# Nanobody substitutions against a DUF465 domain-containing protein

The nanobody covered a mostly helical surface on a DUF465 domain-containing protein from Acidithiobacillaceae. Two stretches of the target's sequence made up that surface, one rich in arginine and the other mixing hydrophobic side chains with glutamates.

Target sequence: MNDTDRQARIHHLQNRRHALLQRREQRGAPVASIDMELNVVRSELQALYEVGRLQAPHRATQHGFPLQSRG

Starting nanobody: EVQLVESGGGLVKPGGSLRLSCAASGFTFSNYIMAWFRQAPGKEREFVSAIGILGVTVYARSVKGRFTISRDNAKNSLYLQMNSLRAEDTAVYYCAAWDPYYDSDSLESFQYWGQGTLVTVSS

All structures and binding effects described here were inferred by computation, and none was observed experimentally. Numbering is sequential along each chain and follows no antibody scheme.

At the start, the nanobody's CDR3 lay against target R9, H12, L13, R16 and R23, and also reached E37, V40 and V41. CDR2 covered the target from V40 to L48, CDR1 touched target V40, and framework residues F37 and F47 met target M36. Each variant was made from, and compared with, the best design up to that point, called the incumbent.

## L107D

L107D left computed binding about level, and the starting design remained the incumbent. Leucine and aspartate at this CDR3 position both rested against target R23 and hydrogen-bonded to it through their backbone. The new charge produced no salt bridge, while elsewhere binder V56 lost contact with target A47.

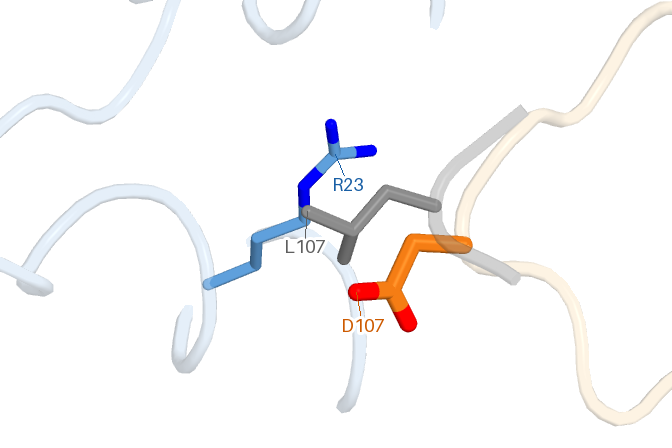
L107D beside target R23, with the old side chain in gray, the new one in orange and the target residue in blue. Here and below, any dashes link polar atoms that lie close in one sampled model; only those that persist from model to model count as bonds in the text.

## I53K/P100D

I53K/P100D was predicted to bind far worse. In the incumbent, the backbone of I53 in CDR2 hydrogen-bonded to target E44, and P100 in CDR3 lay against target L13. The variant could not be placed reliably. A lysine near the target's arginines or a carboxylate against leucine could each have been costly.

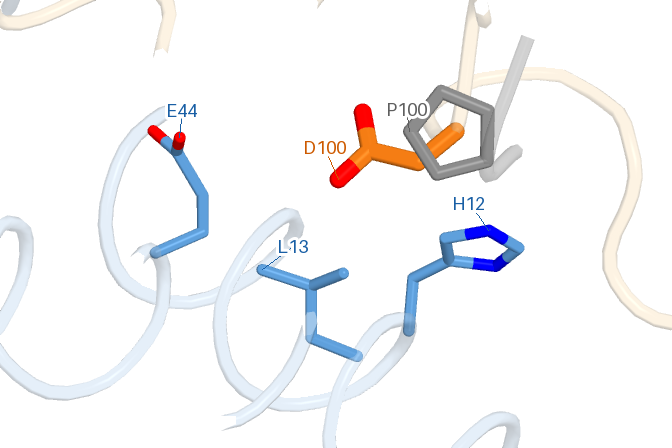
P100D, shown with target H12, L13 and E44.

## D105N

The D105N variant scored about even with the incumbent and was not kept. Neither side chain at this CDR3 position made a lasting contact with the target, which probably explains why removing the charge mattered little.

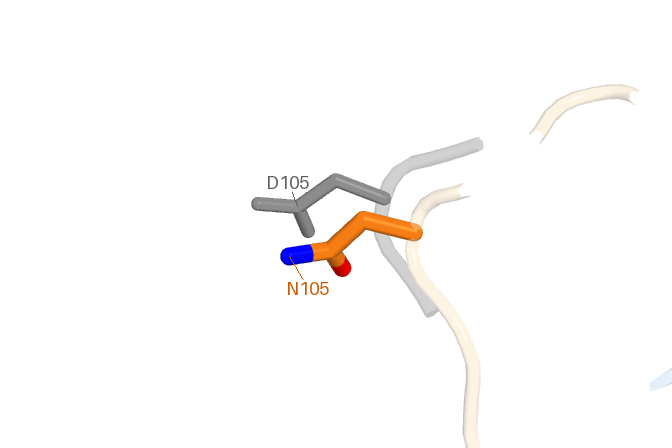
D105N, with no target residue near enough to be drawn.

## L54N/Y101E

With L54N/Y101E, computed binding went down sharply. L54 in CDR2 had occupied a hydrophobic patch at target A47 and L48, while Y101 in CDR3 had leaned on target R9 and H12. No dependable binding orientation emerged. Both substitutions removed nonpolar surface from the interface, a plausible cause that could not be assigned to either alone.

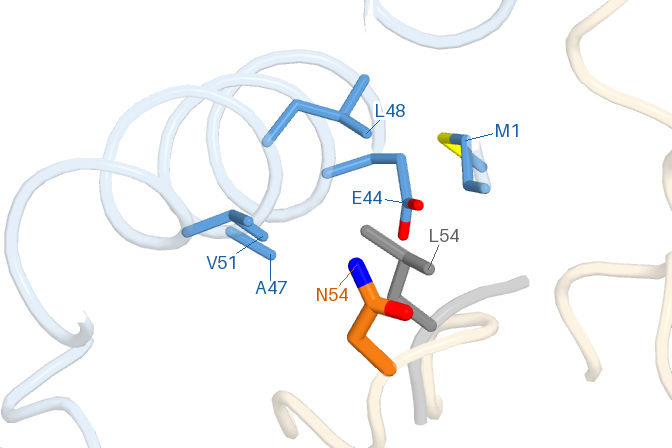
L54N among target M1, E44, A47, L48 and V51.

## N31Y/Y101T

N31Y/Y101T was expected to be a stronger binder and became the incumbent. In CDR1, N31 had only grazed target R9, whereas Y31 formed a backbone hydrogen bond to it. The smaller T101 preserved the contacts with target R9 and H12. Better seating of CDR1 may have supplied the gain, although this pair did not separate the two effects.

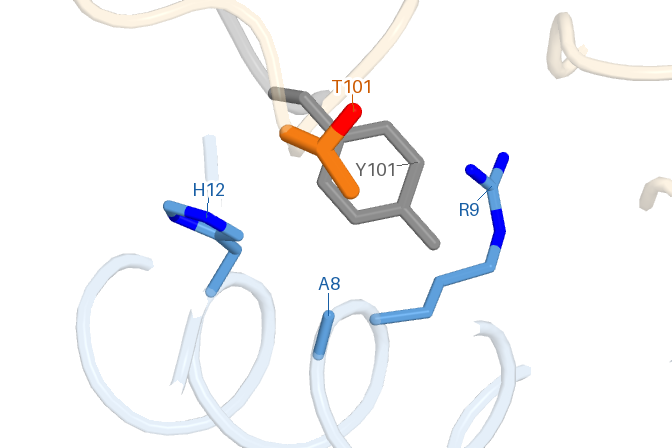
Y101T next to target A8, R9 and H12.

## Y31L/F110V

Y31L/F110V scored far below the new incumbent, and its position on the target was uncertain. Y31 had provided the backbone hydrogen bond to target R9. F110 in CDR3 had no consistent target contact, so any cost there was probably indirect, perhaps through the shape of the loop.

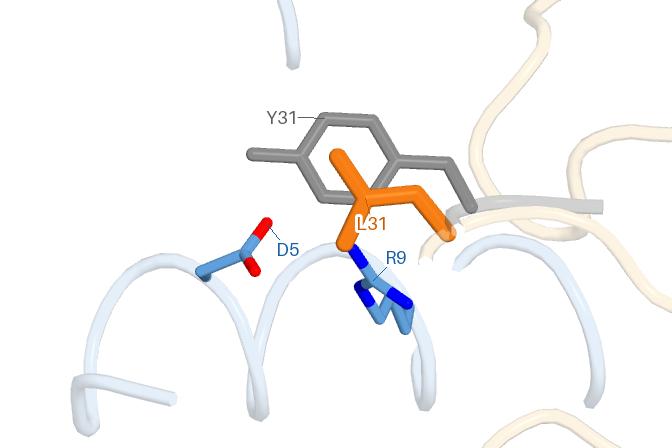
Y31L with target D5 and R9.

## I33R/V56Q

Computed binding fell steeply for I33R/V56Q. I33 in CDR1 had sat against target V40, and V56 in CDR2 against target S43. The variant gave no trustworthy complex. Forcing a long, charged arginine against a valine seemed a likely difficulty, but the glutamine might also have contributed.

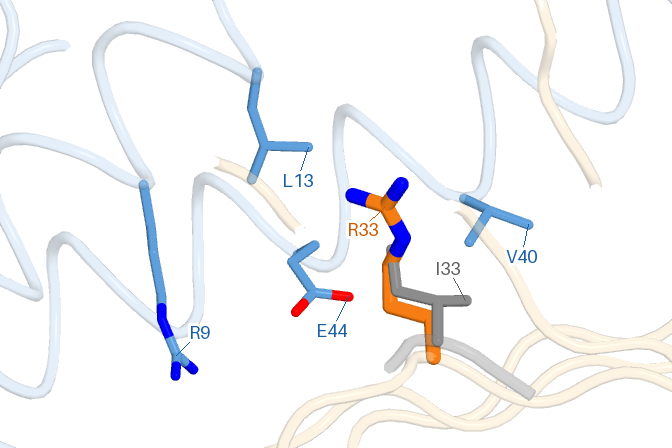
I33R amid target R9, L13, V40 and E44.

## Y31E/I53E

Y31E/I53E was expected to be a weaker binder. E31 lost the backbone hydrogen bond and only brushed target R9. I53 had contacted target M1 and R9 while hydrogen-bonding to E44. Its replacement formed a salt bridge with R9, but gave up the M1 contact and the hydrogen bond, and put negative charge close to E44. Those costs may together have outweighed the new ion pair.

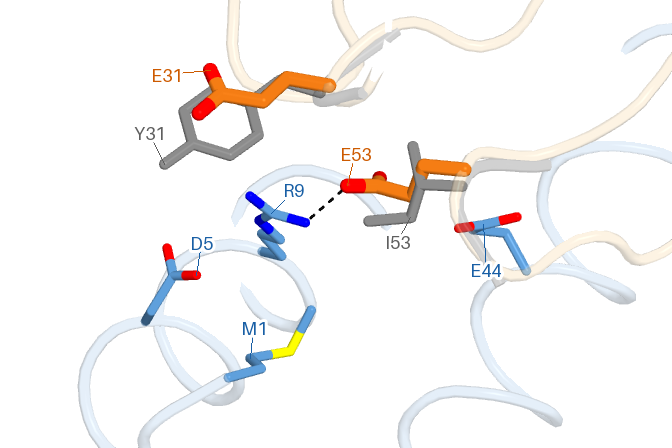
Y31E and I53E with target M1, D5, R9 and E44.

## Y31N/T101G

Y31N/T101G scored below the incumbent. N31 still hydrogen-bonded to target R9, though not through the backbone as Y31 had. G101 kept only a faint contact with target H12, where threonine had rested against both R9 and H12. Losing the side chain at binder position 101 was a plausible cost, mixed with any effect of the reversion at 31.

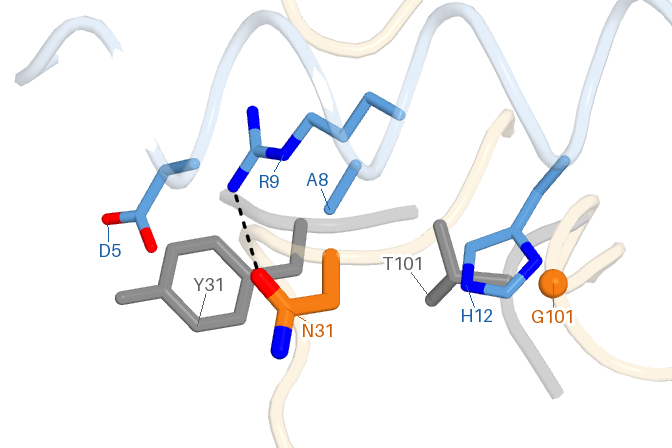
Y31N and T101G near target D5, A8, R9 and H12.

## I53V/P100G

The I53V/P100G variant was predicted to bind much worse. V53 retained the interactions with target R9 and E44 but no longer reached M1. P100 had fitted against target R9 and L13, whereas glycine merely skimmed these and H12.

Elsewhere, binder L54, D99 and Y102 gained contacts with target V51, R9 and N15, respectively, while binder V58 lost target V40 and binder T101 lost target R9. The gains apparently did not compensate for thinner packing and, possibly, a more flexible CDR3.

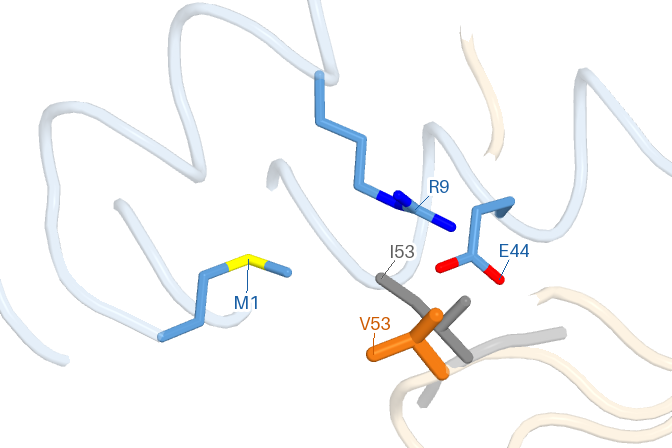
I53V alongside target M1, R9 and E44.

## A50W/S106Q

A50W/S106Q sent computed binding far down and left no well-defined complex. A50 in CDR2 had touched target V40, and the backbone of S106 in CDR3 had hydrogen-bonded to target R16. Where a methyl group already reached the target, tryptophan may have had no room, though its effect was not isolated.

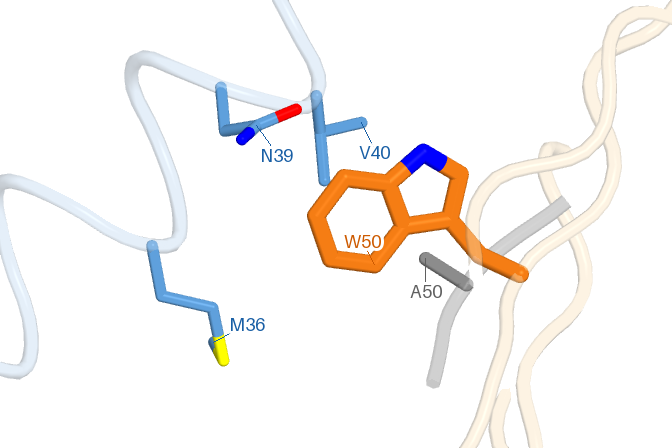
A50W with target M36, N39 and V40.

## W98V/P100L

W98V/P100L was expected to be a much weaker binder. W98 in CDR3 had spanned the two target stretches, touching R16, V40 and V41, with P100 nearby against target R9 and L13. The variant's placement was unresolved. Valine probably could not cover the area of the indole ring, and whether leucine alone would have been tolerated remained unknown.

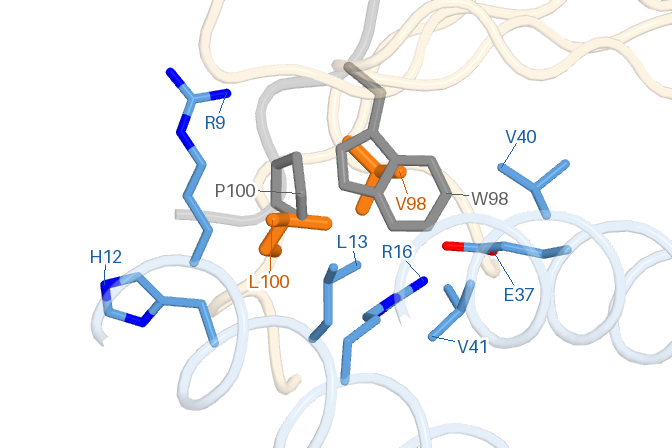
W98V and P100L with target R9, H12, L13, R16, E37, V40 and V41.

## S106M/F110R

S106M/F110R scored far below the incumbent, with no reliable arrangement on the target. S106 had made a backbone hydrogen bond to target R16, while F110 had no regular target partner. As with Y31L/F110V, the result was compatible with F110 supporting CDR3, but both variants carried another substitution.

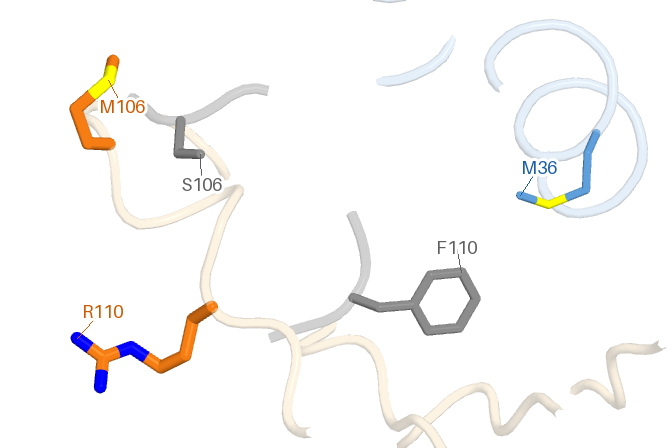
S106M and F110R with target M36, the variant overlaid on the earlier design's pose.

## I53D

I53D alone was predicted to bind worse. Aspartate formed a salt bridge with target R9 but sat near the like-charged target E44. Isoleucine's packing against target M1 and R9 disappeared, as did its backbone hydrogen bond to E44 and the contact between binder V58 and target V40. This supported the inference that an acid here cost more than its salt bridge returned.

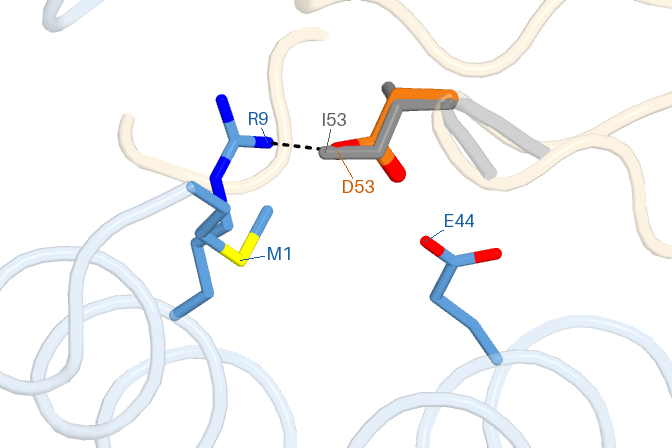
I53D with target M1, R9 and E44, the old binder superimposed on the new pose.

## Y32P/E108I

Computed binding went down with Y32P/E108I. Binder position 32 had no persistent target contact before or after, although proline could have distorted CDR1. In CDR3, the backbone hydrogen bond from E108 to target R16 gave way to a glancing contact, and binder T101 lost its hold on target R9. Either substitution could have been responsible.

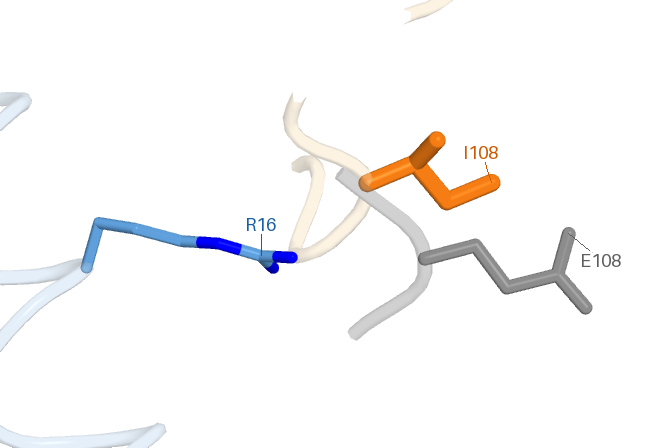
E108I beside target R16.

## P100V

P100V scored far above the incumbent and replaced it. Valine contacted target R9 and L13, just as proline had, so the contacts did not explain the size of the gain. The branched side chain may have fitted more snugly, or removing the proline ring may have let CDR3 settle while retaining nonpolar bulk.

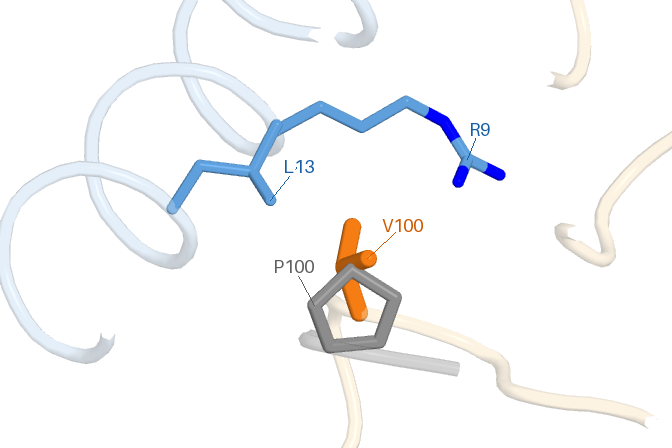
P100V against target R9 and L13.

## V56R/E108S

V56R/E108S was predicted to bind better, and both substitutions were carried forward. V56 had made only marginal contact with target S43 and A47. The longer arginine lay along target Q46 and A47 and formed a salt bridge with E50. Binder position 108 stayed peripheral, with glutamate brushing target R16 and serine brushing R16 and E37. The contacts pointed toward R56, but it was never tested alone.

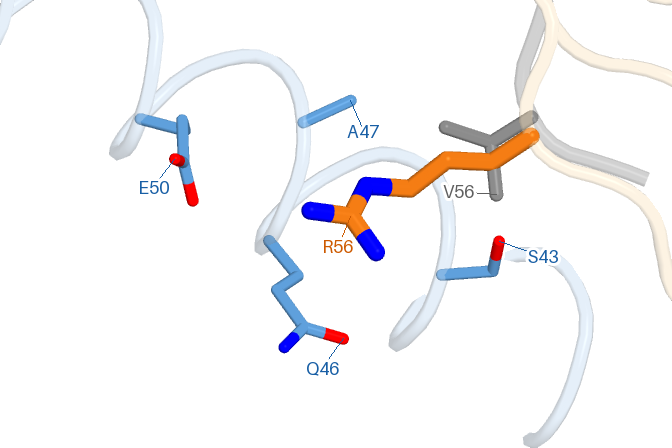
V56R with target S43, Q46, A47 and E50.

## T101Y

T101Y made little difference to computed binding, so T101 stayed. Tyrosine kept the contacts with target R9 and H12, reached A8, and hydrogen-bonded to the side chain and backbone of target D5. Possibly offsetting this, binder D99 lost its salbridge-forming contact with target R9 and binder V58 parted from target V40. The tie hinted that N31Y had driven the gain in N31Y/Y101T, although the background had since changed.

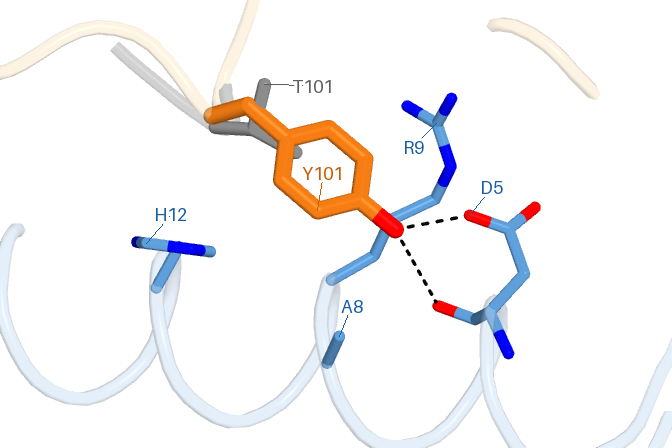
T101Y among target D5, A8, R9 and H12.

## N31Y/V56R/P100V/Y101T/E108S

The best design overall carried N31Y/V56R/P100V/Y101T/E108S. It was predicted to bind far better than the start, with a confidently modelled interface.

Final nanobody: EVQLVESGGGLVKPGGSLRLSCAASGFTFSYYIMAWFRQAPGKEREFVSAIGILGRTVYARSVKGRFTISRDNAKNSLYLQMNSLRAEDTAVYYCAAWDVTYDSDSLSSFQYWGQGTLVTVSS

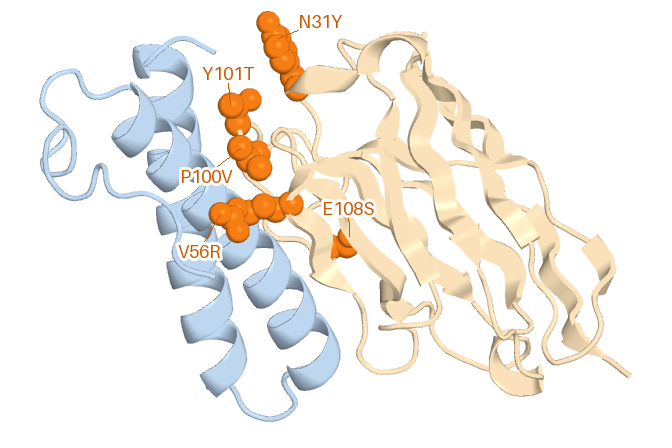
The whole final complex, with the target in pale blue, the binder in pale orange and side chains that differ from the start as orange spheres.

The predictions favored a hydrophobic center, with binder I33, F47, A50, V58 and W98 gathered around target V40, and binder L54 against target A47, L48 and V51. The clearest single preference was for valine over proline at binder position 100, against target R9 and L13. Isoleucine suited position 53, and either threonine or tyrosine served at 101.

Around that center, the favored design paired binder Y31 and D99 with target R9, binder D103 with target H12, binder S109 with target R16 and E37, and binder R56 with target E50. Binder positions 105 and 107 were indifferent to the substitutions tried.

The predictions argued against an acid at binder position 53, close to target E44. More tentatively, because the evidence came from paired substitutions, they disfavored charged or polar residues in the hydrophobic center, extra bulk at 50, a smaller residue at 98, glycine at 100 or 101, and replacement of F110.